# Side-chain requirements for a minibinder against the molybdopterin converting factor small subunit

A binder at this site has to cover a hydrophobic patch of phenylalanine, alanine and isoleucine side chains while also accommodating the charged residues and backbone groups around it. The patch lies across strands and loops of the target, the molybdopterin converting factor small subunit from Acetobacteraceae. The binder is a helical miniprotein of 74 residues. All structures and binding effects described here are computed, and none has been measured.

Target sequence: MLNIELQYFAQLQDEAGRAHEIRQTQALTATALYDELRNAYGFALEPACMRVAINAAFAPWEQSLAEGDHVACIPPATGG

Starting binder sequence: PSEADLKKMSEKDLYKELMKLAKEYVKEGKMSPSFASSLKRAYEEEKKETGGNEEEVKKRLIFMILIFRLVAAQ

Here is the predicted structure of the unmutated complex.
């Protein structure tokens, strides 16, 4: 069980109904975490359409999560 | 400003920095005005959720600023 801090932006913020969340999860990767969030909130975006940042650094979706990681899922509206 | 410099800034100045970055992106056509509006709403929600805890709000503002700069560096 990991405690992960999540920051949501734009359409993800609207779909989740919140900007920030601390979540207990059994997910071991950013991909697994996002799949859990999609199931909970109905996020439409695929990971391939976004970037993920962990502790303010871009990360691969397959990166392993650690206790207390701060994860941001960044929708395309912030990319060039 | 560096992450260390951001940590020295007041909550009010951190919010101004975040909104400045958002406005620049809107002018460049890289961010919608509705996305920029969501940042203001997020800030207000974070203040409410933390009970006005300045240190916690500052942490979240710094994180958002670093994310926007990270994206812009691409």
């Amino acid at each position: 069980m990991l405690n992960i801090e999540l920051q949501y932006f734009a359409q993800l913020q609207d779909e989740a109904g919140r900007a920030h969340e601390i979540r207990q999860t059994q997910a071991l990767t950013a991909t697994a975490l996002y799949d859990e969030l999609r199931n909970a909130y109905g996020f439409a975006l695929e990971p391939a359409c976004m970037r993920v940042a962990i502790n303010a650094a871009f990360a691969p979706w397959e990166q392993s999560l650690a206790e207390g990681d701060h994860v941001a899922c960044i929708p395309p509206a912030t990319g060039g | 400003p560096s992450e260390a410099d951001l940590k020295k800034m007041s909550e009010k100045d951190l919010y101004k920095e975040l909104m400045k970055l958002a406005k620049e992106y809107v002018k460049e056509g890289k961010m919608s005005p509705s996305f920029a509006s969501s940042l203001k709403r997020a800030y207000e929600e974070e203040k409410k959720e933390t009970g006005g805890n300045e240190e916690e709000v500052k942490k979240r503002l710094i994180f958002m600023i670093l994310i926007f700069r990270l994206v812009a560096a691409q």

The starting binder meets the target mainly through helices 3 and 4. Binder residues F35, L39, M64, I67 and F68 surround target F9, while binder F63, L66 and L70 lie along the target loop from N55 to F58. Polar binder side chains reach target E5, Q7, D14 and H20. Each variant is built from the incumbent, the best design up to that point, and is compared with it.

## R41K

Binder R41, in helix 3, forms a salt bridge with target D14. With lysine in its place, predicted binding is essentially unchanged, and the starting design remains the incumbent.

K41 keeps the positive charge but finds no lasting partner on the target. The salt bridge disappears at no evident cost, which suggests that it contributes little in this background.

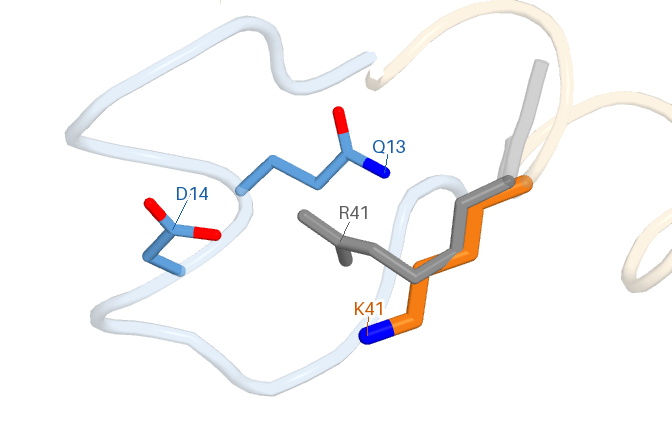
Binder mutation R41K is shown with the old side chain in gray, the new one in orange, and target Q13 and D14 in blue. In every panel, a dashed line is a polar contact in that particular model; the discussion ignores those that don't recur across predictions.

## M64L

Leucine replaces binder M64, a helix 4 residue that rests against target Q7 and F9. The variant ranks far higher and becomes the incumbent.

L64 touches the same target residues, but the interface around it shifts. Binder F35 trades target A10 for I74, and binder S38 settles against target F9 and Q13. Binder E46 loses its hydrogen bond to target Q7, and binder E56 no longer sits near the like charge of target E5. Leucine is shorter and less flexible than methionine, so it may let the helices seat more favorably around target F9.

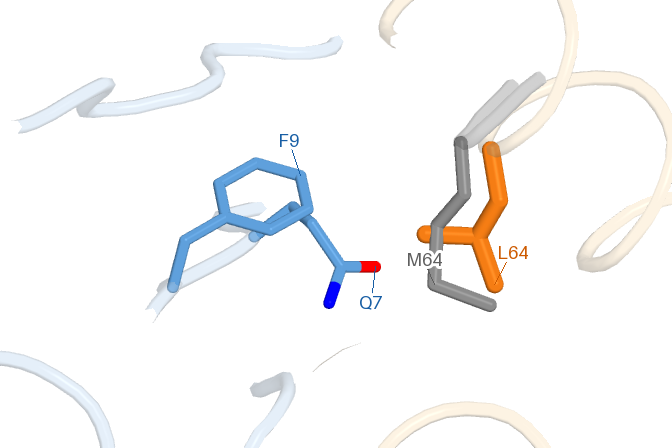
Binder mutation M64L is shown beside target Q7 and F9.

## L70F

Near the end of helix 4, binder L70 lies against target loop residues A56, A57 and F58. Changing it to phenylalanine sharply decreases predicted affinity, and leucine is retained.

F70 still meets target A56 and F58 but loses A57. Binder F63 gains contact with target A56, whereas binder I67 parts from target A72 and binder E45 loses a hydrogen bond to the backbone of target H20. The ring is probably too bulky to fit here without displacing its neighbors.

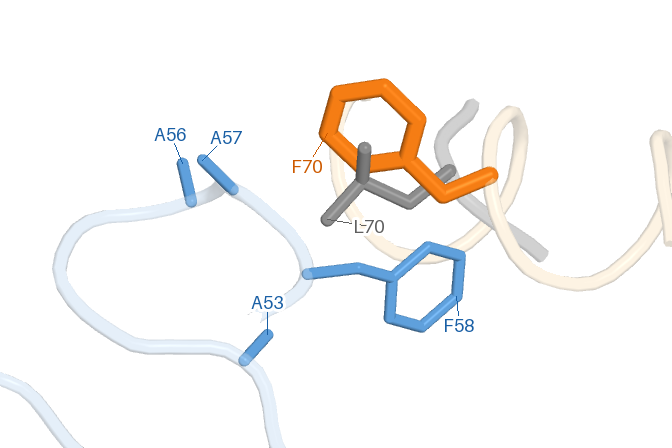
Binder mutation L70F is shown with target A53, A56, A57 and F58.

## R41K in the M64L background

In the current incumbent, binder R41 leans on target Q13, pairs with D14 and hydrogen-bonds to the backbone of G17. Lysine at this position is computed to be strongly unfavorable, so arginine stays.

K41 preserves only the salt bridge with target D14. Binder S38 also loses target Q13, and binder E45 loses its bond to the target H20 backbone. Charge alone thus appears insufficient. Arginine's guanidinium group can donate hydrogen bonds in several directions, which may matter once it reaches the target backbone, as it does here but not in the starting design.

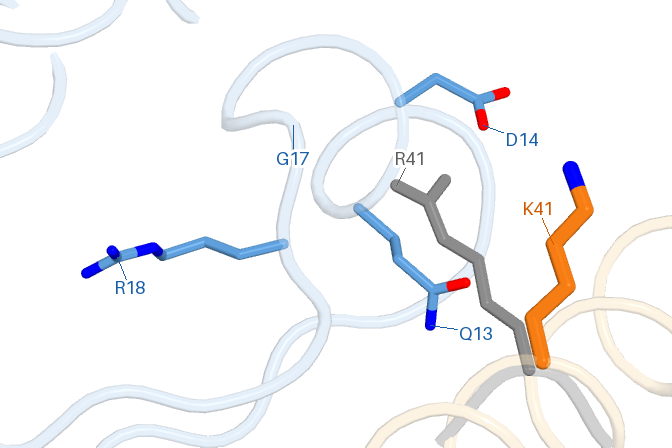
Binder mutation R41K is shown with target Q13, D14, G17 and R18.

## S32V

This variant puts valine at binder S32, in the loop before helix 3. The serine hydrogen-bonds to the backbone of target A77 through both its main chain and its hydroxyl group. The variant comes out far behind in the prediction and is set aside.

V32 keeps the main-chain bond and makes nonpolar contact with target A77 and T78, but it has no hydroxyl to offer. Binder S38 and E45 lose their bonds to the backbones of target A10 and H20, respectively, and binder L39 leaves target F9. The serine side chain plausibly helps hold helix 3 in register.

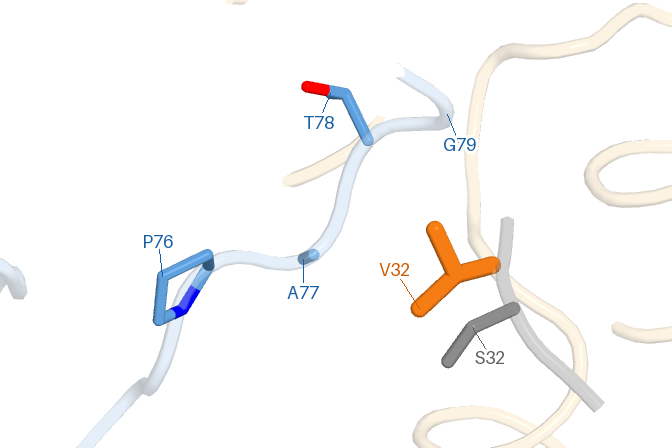
Binder mutation S32V is shown alongside target P76, A77, T78 and G79.

## E46A+K59R

Binder E46 in helix 3, which only grazes target H20, becomes alanine. Binder K59 in helix 4, which has no consistent target partner in the incumbent, becomes arginine. Predicted binding is improved, and both mutations are carried forward.

A46 makes no sustained contact, while R59 forms a salt bridge with target E5, taking over that pairing from binder R60. Binder F35 gains target A10 and binder F63 gains target N55, although packing around target Q13 loosens and binder E56 again approaches target E5. The new salt bridge may help, as may the removal of a little-used carboxylate, but their contributions cannot be separated.

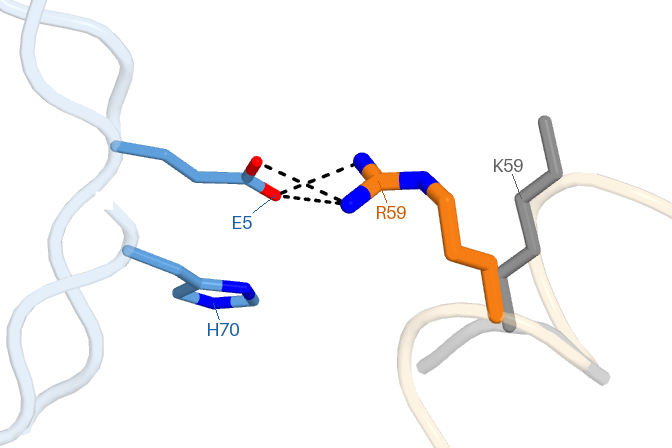
Binder mutation K59R is shown with target E5 and H70.

## F35G

The ring of binder F35, in helix 3, sits among target F9, A10, I74, P75 and A77. The glycine variant ranks lower, and the incumbent keeps its phenylalanine.

G35 maintains none of these contacts. Binder S32 also loses its main-chain bond with target A77, and binder S38 loses its hold on target F9 and the A10 backbone. Removing the ring probably leaves hydrophobic surface uncovered, and glycine may also loosen the helix.

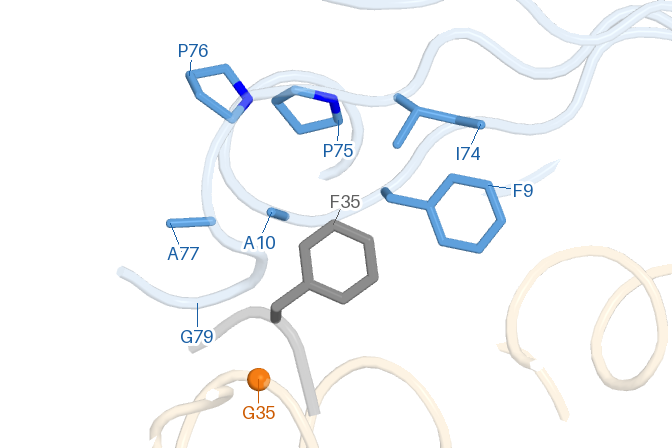
Binder mutation F35G is shown among target F9, A10, I74, P75, P76, A77 and G79.

## M19E

Binder M19 lies in helix 2, away from the target, and is changed to glutamate. Predicted affinity increases, making this variant the incumbent.

E19 does not reach the target either. At the interface, binder R41 exchanges its earlier hydrogen bond to target Q13 for bonds to the backbones of Q13 and G17, and now also lies against Q13. Binder F35 loses target A10, and binder L39 loses target F9. An indirect effect through charge or helix packing is possible, but the contacts do not establish how this distant mutation acts.

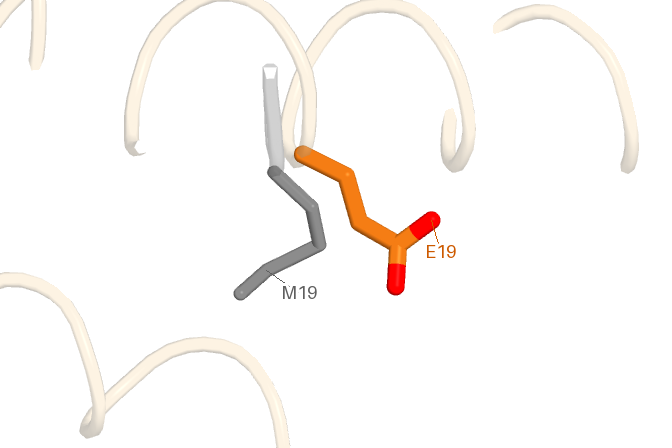
Binder mutation M19E is shown with no target residue near enough to be drawn.

## R60I

Isoleucine replaces binder R60, a helix 4 residue that lies against target H20 and hydrogen-bonds to it. The variant ranks about level with the incumbent and is not adopted.

I60 still touches target H20, without the hydrogen bond. Binder I67 gains contact with target I74, and binder L70 with target A56. Either the bond is worth little or the added nonpolar contact offsets its loss.

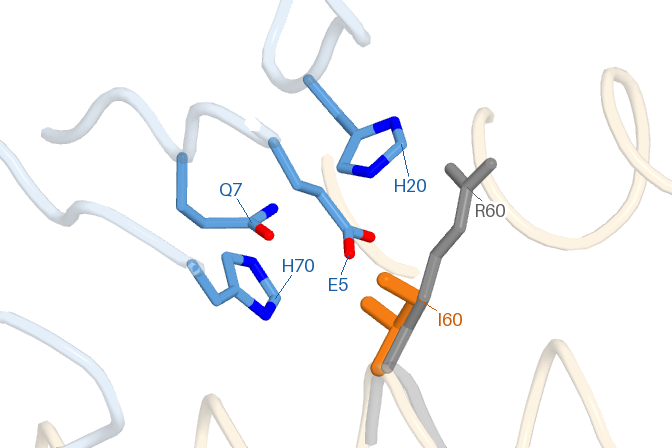
Binder mutation R60I is shown with target E5, Q7, H20 and H70.

## R41K+F63Y

Binder R41 now bonds to the backbones of target Q13 and G17 and rests against those residues and A19. Binder F63, in helix 4, is surrounded by target Q7, N55, A56, H70 and A72. With lysine and tyrosine at these respective positions, predicted binding is reduced, and neither mutation is kept.

K41 touches target Q13 and R18 but makes no backbone bonds. Y63 retains most of the ring's contacts, losing target N55 and adding a hydrogen bond to the backbone of target H70. The lost arginine bonds could account for the decline, so the effect of tyrosine alone remains unknown.

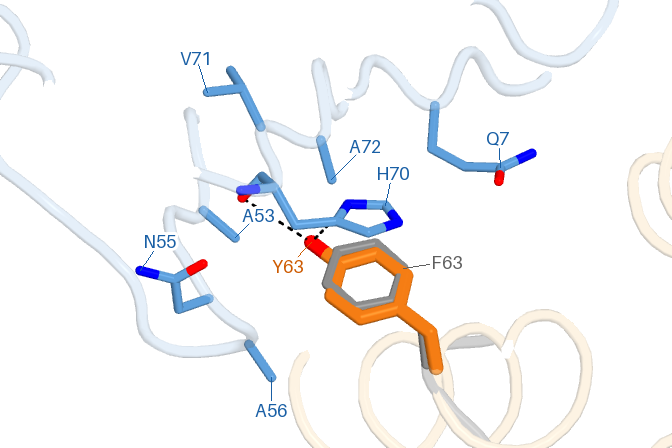
Binder mutation F63Y is shown with target Q7, A53, N55, A56, H70, V71 and A72.

## R41K+R60F

Lysine again replaces binder R41, which engages target Q13, G17 and A19, while phenylalanine replaces binder R60, the partner of target H20. The pair ranks far lower, and the incumbent stands.

K41 only brushes target Q13, and F60 lies against target H20 without a hydrogen bond. Binder I67 and L70 gain the same contacts as in the R60I variant. Since R60I is tolerated, the near disengagement of position 41 is a likely contributor, though a separate penalty for the larger ring at position 60 cannot be excluded.

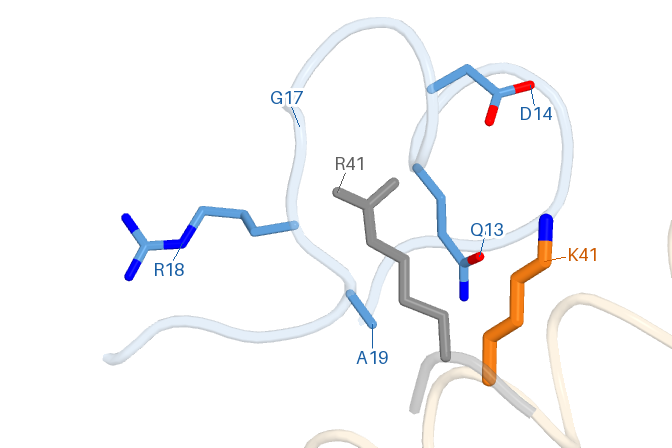
Binder mutation R41K, from the R41K+R60F variant, is shown with target Q13, D14, G17, R18 and A19.

## R41K+L64I

Here the same lysine substitution, beside target Q13, G17 and A19, is combined with isoleucine at binder L64, which contacts target Q7 and F9. The combination is computed to be unfavorable and is not carried forward.

K41 retains only packing against target Q13, whereas I64 keeps the leucine's partners. Binder S32 loses target T78, and binder Q74 loses a hydrogen bond to target R51. The missing backbone bonds at position 41 again offer an explanation. Isoleucine's β-branched shape may also suit the helix less well, but this variant does not isolate that effect.

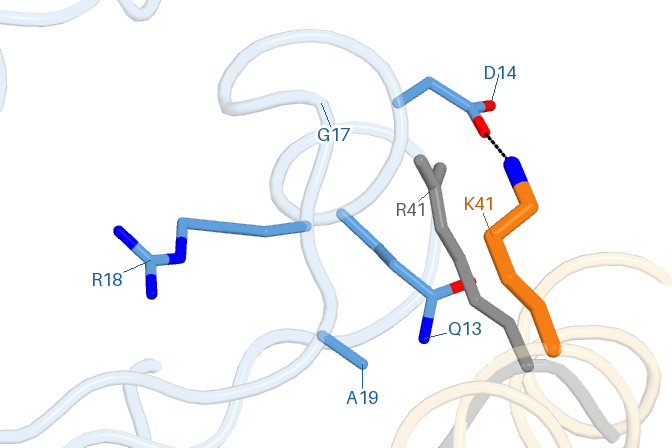
Binder mutation R41K, from the R41K+L64I variant, is shown with target Q13, D14, G17, R18 and A19.

## E24K

This mutation reverses the charge of binder E24, a helix 2 residue outside the interface. Predicted affinity stays about the same, and glutamate is retained.

K24 likewise has no target partner, and contacts elsewhere are undisturbed. The position seems too remote for its charge to matter.

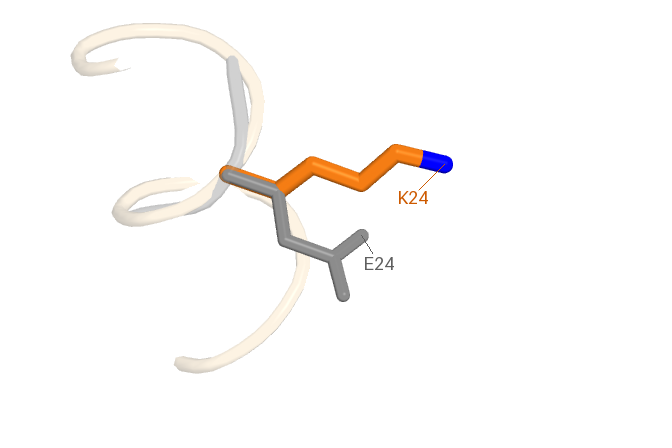
Binder mutation E24K is shown with no target residue within drawing distance.

## K23E

The adjacent binder residue, K23, also stands clear of the target and undergoes the opposite charge reversal. The variant comes out roughly even in the prediction, leaving the incumbent in place.

E23 gains no target contact. Together with E24K, this suggests that the benefit of M19E is not simply a matter of making helix 2 more negative.

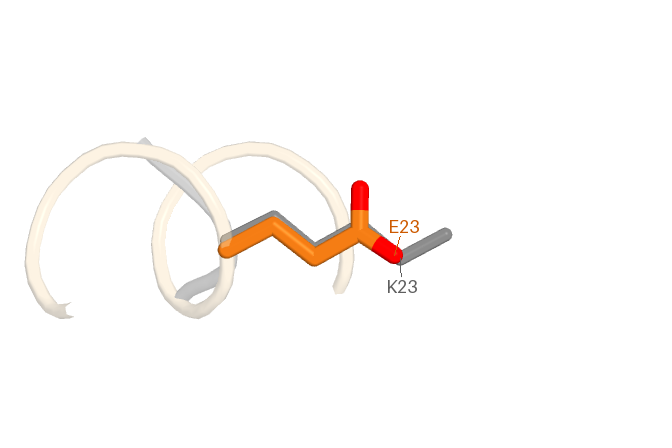
Binder mutation K23E is shown with no target residue close enough to include.

## E49Y

Binder E49, in helix 3, has only glancing contact with target R18 and H20. Substituting tyrosine leaves predicted binding effectively unchanged, and the mutation is not kept.

Y49 does not settle onto the target, and binder E56 moves near the like charge of target E5. An aromatic ring at this peripheral position apparently finds no useful surface to cover.

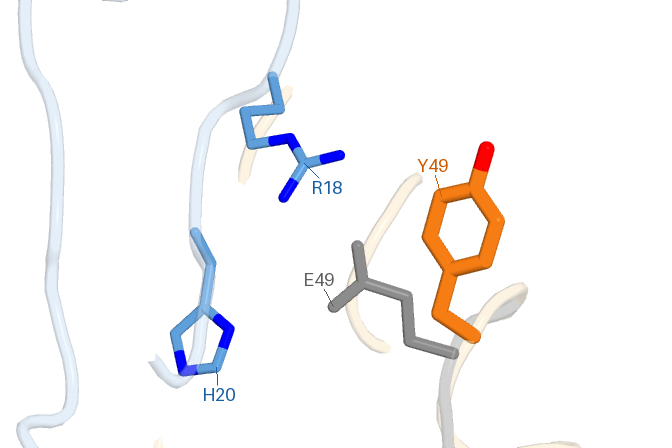
Binder mutation E49Y is shown with target R18 and H20.

## R59N+I67L

Both mutations lie in helix 4. Asparagine replaces binder R59, the salt-bridge partner of target E5, and leucine replaces binder I67, which contacts target F9 and A72. Predicted affinity decreases steeply, so the incumbent is retained.

N59 no longer engages the target, while L67 keeps the isoleucine's partners. Binder S32, R41 and F63 lose contact with target T78, A19 and Q7, respectively. Loss of the salt bridge, a changed shape beside target F9, or both could be responsible.

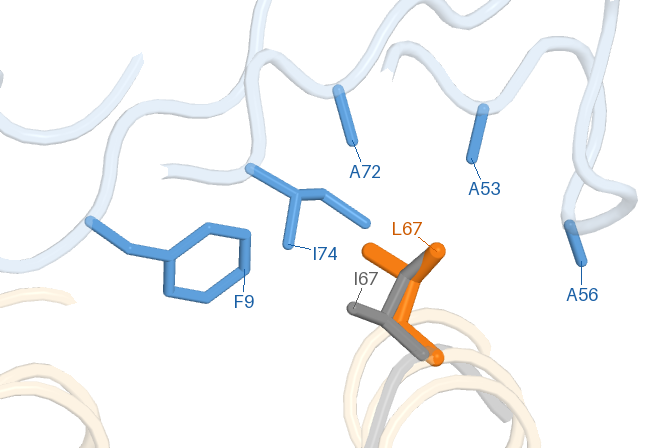
Binder mutation I67L is shown with target F9, A53, A56, A72 and I74.

## F68I

Binder F68, in helix 4, touches target F9 and is changed to isoleucine. The variant ranks about the same as the incumbent and does not replace it.

I68 falls out of contact with the target. Binder L39 regains target F9 as binder S38 loses it, and binder F35 regains target A10. Binder R41 swaps its backbone bond and packing at target Q13 for another hydrogen bond to that residue. These adjustments may compensate for the missing ring.

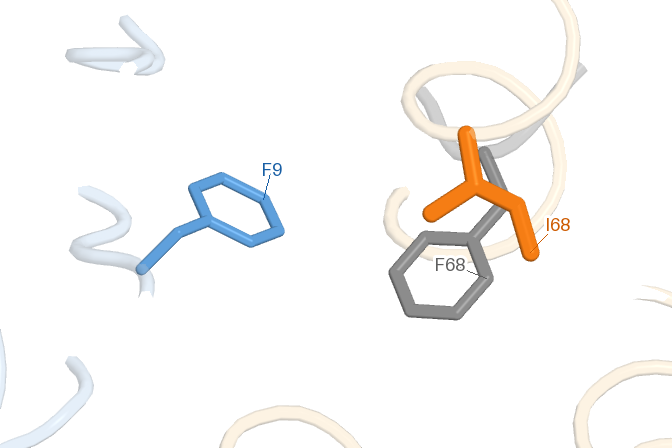
Binder mutation F68I is shown beside target F9.

## M19E+E46A+K59R+M64L

The best design of the series carries M19E+E46A+K59R+M64L. It ranks far higher than the starting design, and its interface is predicted with confidence.

Final binder sequence: PSEADLKKMSEKDLYKELEKLAKEYVKEGKMSPSFASSLKRAYEEAKKETGGNEEEVKRRLIFLILIFRLVAAQ

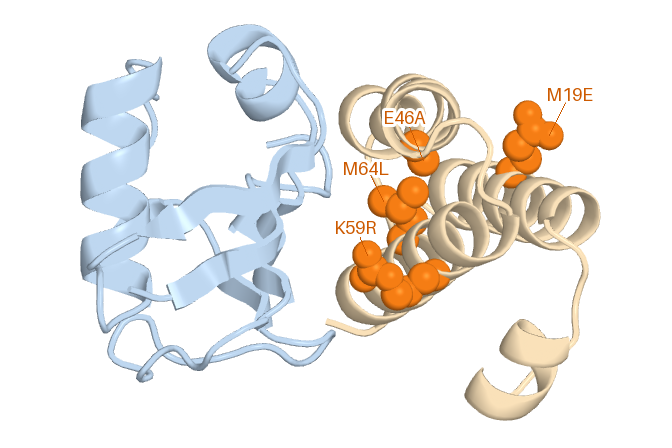
The whole final complex is shown with the target in pale blue, the binder in pale orange, and the side chains that differ from the start as orange spheres.

## What the predictions favor at this site

The predictions favor a closely fitted hydrophobic center. Binder position 35 is best served by a side chain such as phenylalanine that covers target F9, I74, P75 and A77. Leucine is preferred to methionine at binder position 64, against target Q7 and F9, and to phenylalanine at position 70, against target A57 and F58. Binder F63 and I67 complete this surface, although neither is varied alone.

Around that center, the models favor hydrogen bonds to the target backbone, from binder S32 to target A77 and from binder R41 to target Q13 and G17. Binder R59, paired with target E5, is favorable in combination with A46, and binder E19 is favorable for reasons the contacts leave unclear. Binder positions 23, 24, 49, 60 and 68 tolerate the single mutations examined.

On the binder, the predictions argue against glycine at position 35, added aromatic bulk at 70, valine in place of the serine at 32, and the R59N+I67L pair. They also disfavor lysine at position 41 wherever arginine reaches the target backbone.